Side-chain replacements in a minibinder for the plectin calponin-homology domain

The target is the calponin-homology (CH) domain of human plectin.

Target sequence: RVQKKTFTKWVNKHLIKAQRHISDLYEDLRDGHNLISLLEVLSGDSLPREKGRMRFHKLQNVQIALDYLRHRQVKLVNIRNDDIADGNPKLTLGLIWTIILHFQ

Starting binder sequence: DHEENQRDLAILLTLFRQFLNVSEEIDALEASGSGDAKRRAREAEARRAEIIRRMVEVVNRASRRLPKGEFAQFLEDLFDEAEQ

In silico complex, binder last:
């Protein structure tokens, strides 16, 4: 519970630079858009994204973020795009923790 | 190797708790607005950065020791324990 609050604040500290905000860490990363924007802010890179609203597009956007992290040689737990798109609390926290360790 | 994994897990759980505690300290200092709070928040941020460096050292040590599948399980155990 404290983990969720702390990680939400950390994410928003960076997302404000992209003029974005999350209210619920587990719900507001599911479509991949905020995750992609977070990685763009942290890295300075530009990443593609799909603009569709269907589950396929959400899975694609999450996968784009995960593939980017693997390209940066970030060691990910076995986190799949559907884990994030479904709002899995443990795996969403694990993903954010991994991002914090890599970019801090 | 089982003892080493349990030791690393315990260290990471301790560091993770310290990370959460210092993060709450930073939030409280930033909310207080007192004249000394900004300096104390910057000092707490430095402590948090050191906690993160220590966590990275332990994670890297475990990653070098463990095959990829076992390392993935080690991290899942960490997050299971941290949720409690």

All structures and effects on binding described here are computed, and none has been tested by experiment.

The first trial is Phe16Met, in helix 1 of the binder, and the prediction is a neutral change. Phe16 lies against the target's Gln3, Phe7 and Trp97, whereas methionine only grazes Trp97. Elsewhere, binder Asp27 gains a salt bridge to target Lys13, which may help offset the loss of the ring. The starting design remains the parent, the design on which the next replacement is made.

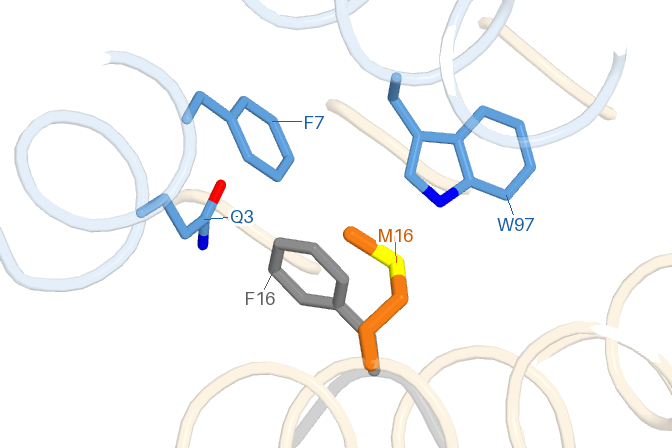
Phe16Met beside target Gln3, Phe7 and Trp97, with the old side chain in gray, the new one in orange and target residues in blue. The close-ups each come from a single predicted structure, whose polar contacts are dashed; some don't hold up in repeat predictions, and the text doesn't count them.

Glu24Asp, also in helix 1, appears to have no effect on predicted binding. Glutamate rests against target Val2, while aspartate, shorter by a methylene group, only brushes Val2 and Thr6. The contact given up seems to be minor or easily compensated, and the parent is kept.

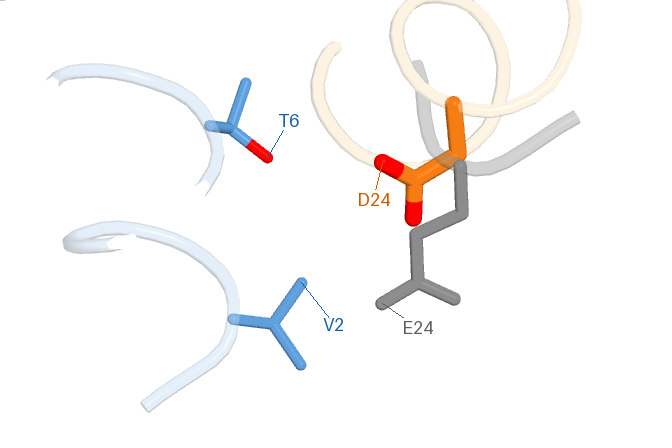
Glu24Asp with target Val2 and Thr6.

Should Met55Gln + Phe71Leu be adopted, the target is expected to be held about as tightly as before. In helix 2, glutamine preserves methionine's contact with target Leu101 and also reaches Trp97. In helix 3, leucine meets target Val77, where phenylalanine only skims target Lys75. The added contacts bring no net advantage, and the pair is not carried forward.

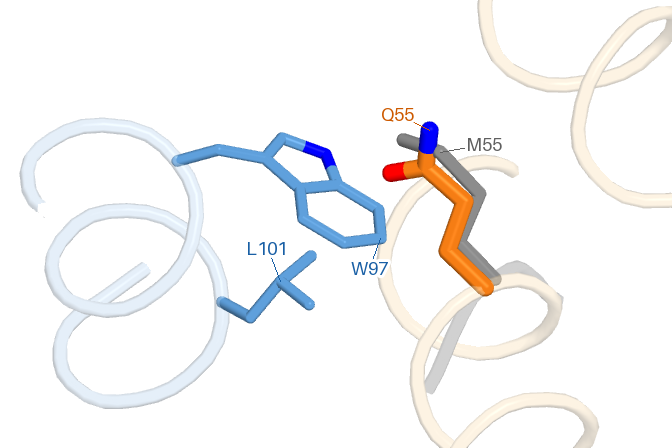
Met55Gln with target Trp97 and Leu101.

For Phe19Thr, the computed consequence for complex formation is a large loss. In the parent, Phe19 extends from helix 1 onto the target's Thr6 and Phe7. The variant cannot be placed reliably on the target, so its contacts are unknown. Threonine is small, polar and less suited to a helix, and it probably cannot cover the surface that the ring occupies. Phe19 stays.

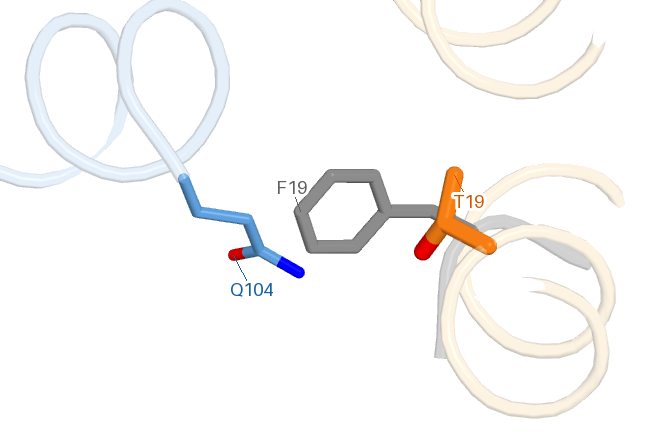
Phe19Thr with target Gln104, the old binder superimposed on the new pose.

Phe71Trp amounts to a predicted improvement. The glancing contact of phenylalanine with target Lys75 gives way to an indole seated against Val77, in a loop of the target. Further along helix 3, binder Phe79 exchanges target Lys90 for Leu93, and binder Glu83 takes over from Ala82 in hydrogen bonding to target Gln3. Covering the valine may help, although leucine also reaches it in the neutral Met55Gln + Phe71Leu pair, so that contact is not a full explanation. The Trp71 design becomes the parent.

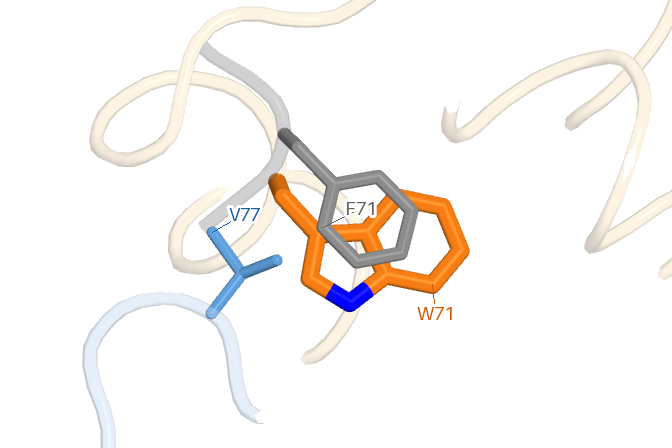
Phe71Trp with target Val77, the old binder superimposed on the new pose.

Lys68His, near the start of helix 3, appears to impair binding in the model. Lysine lies along target Val77. Histidine keeps that contact, adds one with target Asn78 and forms a hydrogen bond to its backbone, and new salt bridges appear elsewhere. These contacts do not explain the setback, and they show that a busier interface need not be a better one. The parent retains Lys68.

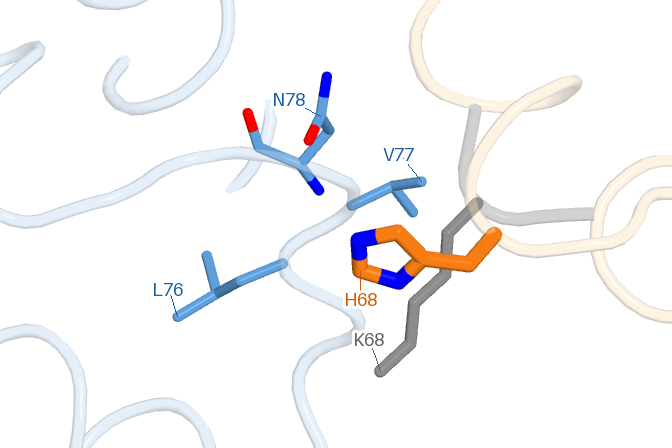
Lys68His with target Leu76, Val77 and Asn78.

With Lys68Glu + Leu75Arg in place, the target is predicted to be held far more tightly. Glutamate touches target Val77 much as lysine does. The visible change is at binder position 75, in the middle of helix 3, where leucine contacts target Trp97. Arginine keeps that contact, extends to target Ile79 and donates a hydrogen bond to the backbone of Val77. Its hydrocarbon stem and polar tip plausibly suit a site where nonpolar side chains adjoin an accessible loop backbone. This trial cannot divide the credit between the replacements, and both enter the parent.

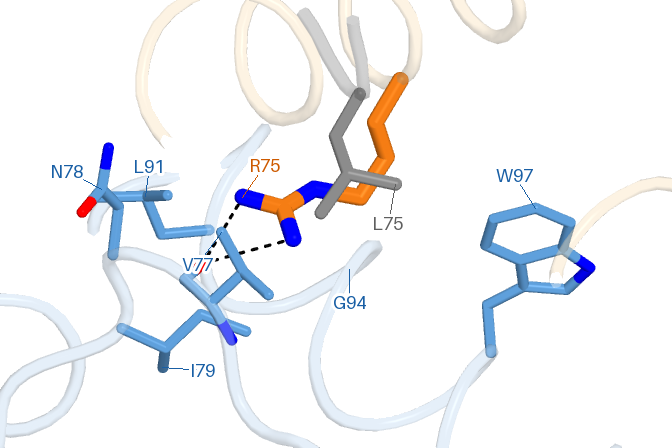
Leu75Arg with target Val77, Asn78, Ile79, Leu91, Gly94 and Trp97.

The modeled consequence of Asp80Glu for complex formation is no appreciable difference. Either acid forms a salt bridge from helix 3 to target Lys90, whose flexible side chain can presumably accommodate the extra length. Other polar contacts rearrange without net effect, and Asp80 is kept.

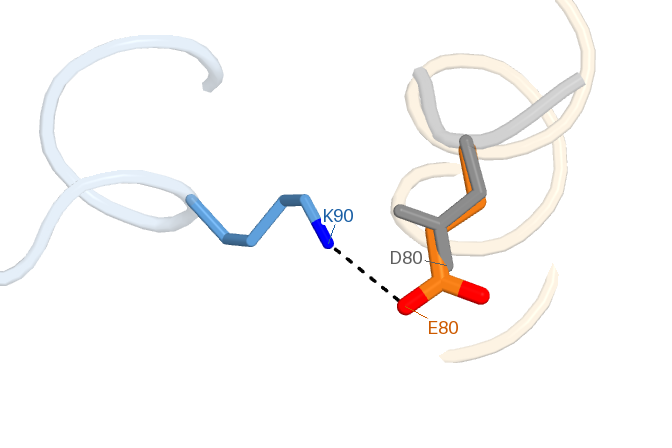
Asp80Glu with target Lys90.

For Trp71Leu, the prediction is an improvement. Both side chains contact target Val77, and the differences lie with other binder residues: Glu68 gains a hydrogen bond to the backbone of target Asn78, Arg75 settles against target Gly94, and Asp27 pairs with target Lys13. Leucine gives no benefit in the earlier trial alongside Met55Gln, but the parent now carries Glu68 and Arg75. A reasonable inference is that the preferred size at position 71 depends on these neighbors, with the smaller residue letting them approach the target more closely. Leu71 is carried forward.

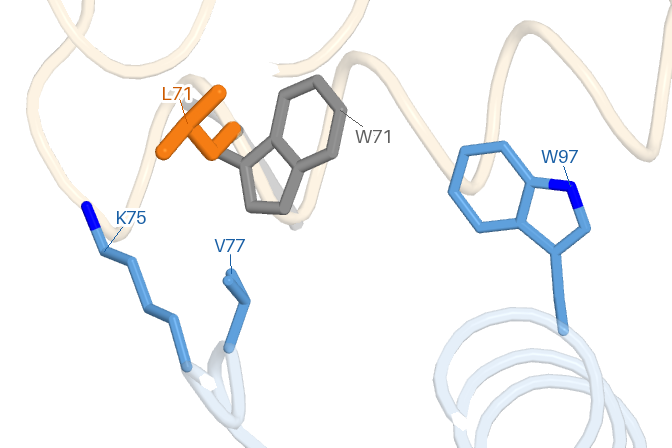
Trp71Leu with target Lys75, Val77 and Trp97.

Glu68Tyr appears to impair predicted binding slightly. Tyrosine leans on target Lys75 and gives up the glutamate's contacts with Val77 and the Asn78 backbone. Since histidine also fares poorly at this position, in an earlier parent, a rigid ring may fit beside the target loop less well than a flexible chain. Glu68 stays.

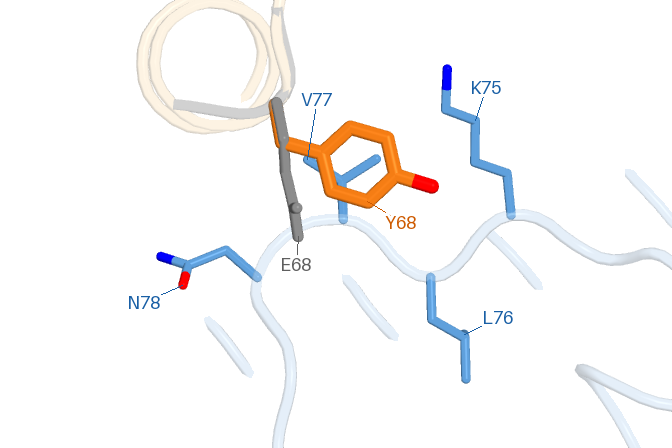
Glu68Tyr with target Lys75, Leu76, Val77 and Asn78.

Should Leu20Thr be adopted, the target is expected to be held far more weakly. Leu20, in helix 1, spans the target's Val2, Gln3 and Thr6, while threonine reaches only Val2. Binder Leu12 also loses target Trp97, and binder Ile52 loses target Leu101. The length and nonpolar bulk of leucine probably help seat the binder against the target's first helix, so that shortening it disturbs distant contacts too. The parent is unchanged.

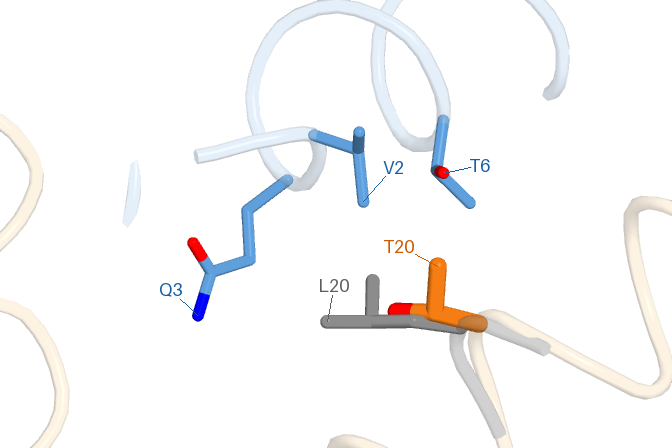
Leu20Thr with target Val2, Gln3 and Thr6.

Phe79Glu brings a large computed loss in complex formation. Phe79 projects from helix 3 among the target's Gln3, Lys90, Leu93, Gly94 and Trp97, and its backbone forms a hydrogen bond with Gln3. No dependable arrangement of the complex emerges with glutamate. The likely difficulty is that a broad ring is exchanged for a charge that is costly to remove from water in this largely nonpolar site. The replacement is dropped.

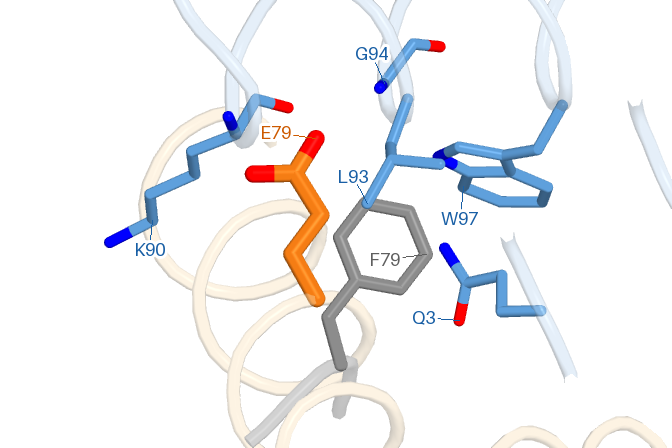
Phe79Glu with target Gln3, Lys90, Leu93, Gly94 and Trp97.

Phe79Leu, at the same position, is a predicted setback. Leucine preserves the backbone hydrogen bond to target Gln3, but of the surface covered by the ring it retains only Leu93. The penalty is milder than with glutamate, which suggests that nonpolar character meets part of the requirement and that the size and flat face of the ring supply the rest. Phe79 remains in the parent.

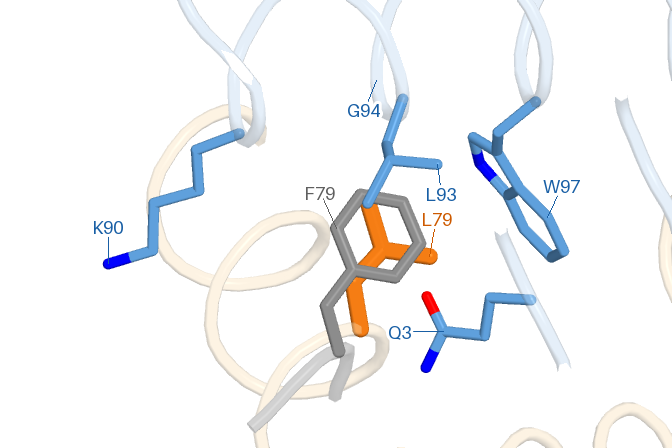
Phe79Leu with target Gln3, Lys90, Leu93, Gly94 and Trp97.

Met55Gln + Leu66Met appears to leave modeled binding unchanged. Glutamine maintains the contact with target Leu101 and adds a hydrogen bond to Trp97, while position 66, in a binder loop, has no lasting contact with the target as either residue. Binder Glu68 loses its bond to target Asn78, and binder Leu71 leaves target Val77. Both pairs containing Gln55 are neutral, so the position seems to tolerate a polar chain of similar length. Neither replacement is kept.

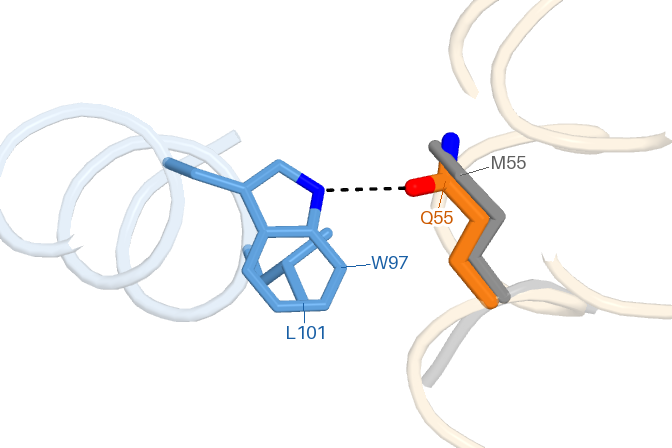
Met55Gln with target Trp97 and Leu101.

If Asp27Ser + Arg75Leu is introduced, the target is predicted to be held more weakly. In helix 1, serine forfeits the salt bridge to target Lys13 and scarcely reaches Lys9. In helix 3, leucine touches target Val77 and Trp97, but it cannot make the arginine's hydrogen bond and no longer meets Ile79 or Gly94. The Asp27 bridge also disappears in neutral trials, which points toward arginine as the greater loss, although neither replacement is tested alone. The parent keeps Asp27 and Arg75.

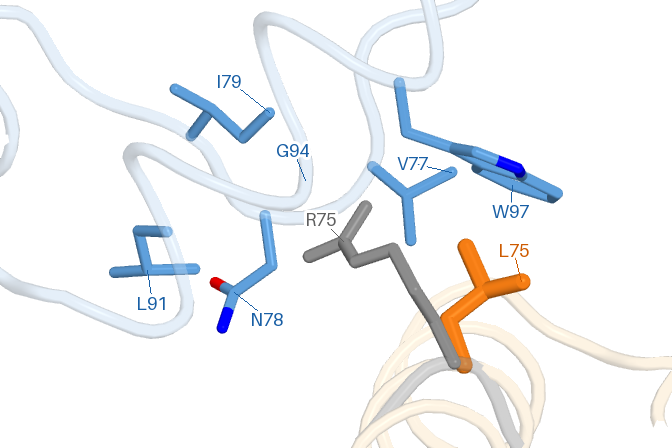
Arg75Leu with target Val77, Asn78, Ile79, Leu91, Gly94 and Trp97.

Phe19Trp makes essentially no difference to computed complex formation. In this parent, phenylalanine contacts target Phe7 and Ile100. Tryptophan keeps both, adds Thr6 and forms a hydrogen bond to target Gln104, while binder Glu68 loses its hold on the target loop. Set beside the threonine result, this suggests that a large aromatic residue matters here and that further enlargement adds little. Phe19 is retained.

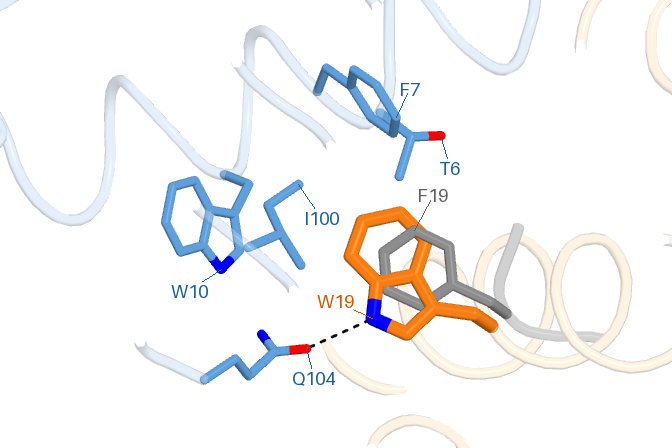
Phe19Trp with target Thr6, Phe7, Trp10, Ile100 and Gln104.

Glu68Gln amounts to a neutral change in the prediction. The amide makes only light contact along the target loop from Lys75 to Asn78, without the glutamate's firmer contact with Val77 or its bond to the Asn78 backbone. Neither that bond nor the negative charge therefore seems essential. The parent stays as it is.

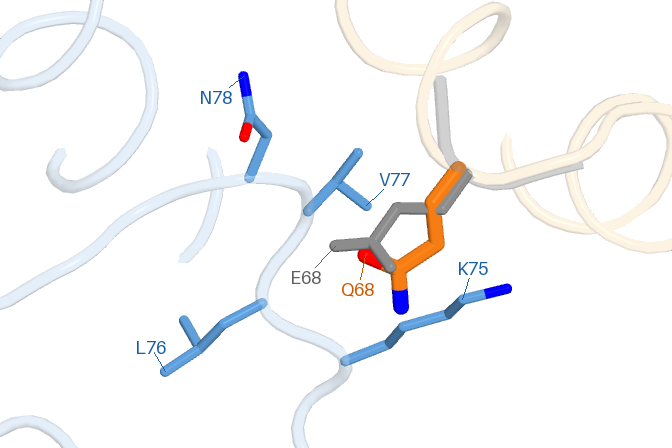
Glu68Gln with target Lys75, Leu76, Val77 and Asn78.

The best design overall is the parent produced by Trp71Leu. It differs from the start by Lys68Glu + Phe71Leu + Leu75Arg, all in helix 3. Its predicted binding is far better than that of the starting design, and its interface is modeled with confidence.

Final binder sequence: DHEENQRDLAILLTLFRQFLNVSEEIDALEASGSGDAKRRAREAEARRAEIIRRMVEVVNRASRRLPEGELAQFREDLFDEAEQ

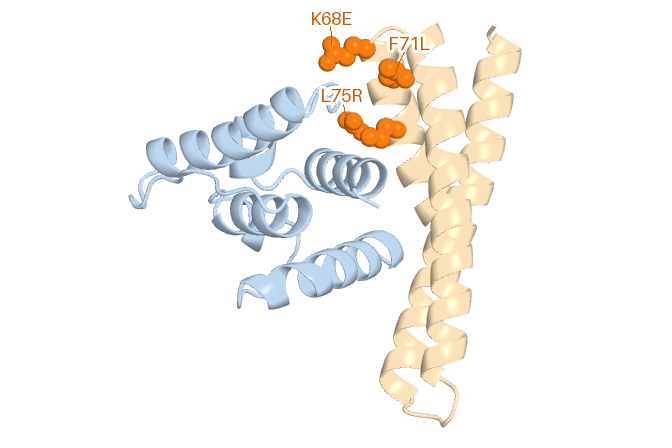
The whole final complex, with the target in pale blue, the binder in pale orange and the side chains that differ from the start as orange spheres.

The predictions favor a binder that rests on large nonpolar side chains at positions 19, 20 and 79. Position 19 calls for an aromatic ring against target Phe7 and Ile100, position 20 for the reach of leucine across target Val2, Gln3 and Thr6, and position 79 for phenylalanine over target Leu93, Gly94 and Trp97. Beside the target loop, the favored combination has arginine at binder position 75, linking target Trp97 to the Val77 backbone, together with leucine at 71 and a flexible polar residue such as glutamate or glutamine at 68. Binder positions 16, 24, 55 and 80 tolerate the replacements tried.

The predictions disfavor a small polar residue such as threonine at binder position 19 or 20, an acid or a smaller aliphatic residue at 79, a ring at 68, and the joint removal of Asp27 and Arg75. Added hydrogen bonds and salt bridges do not reliably improve modeled binding, so they are best sought with the nonpolar anchors left intact.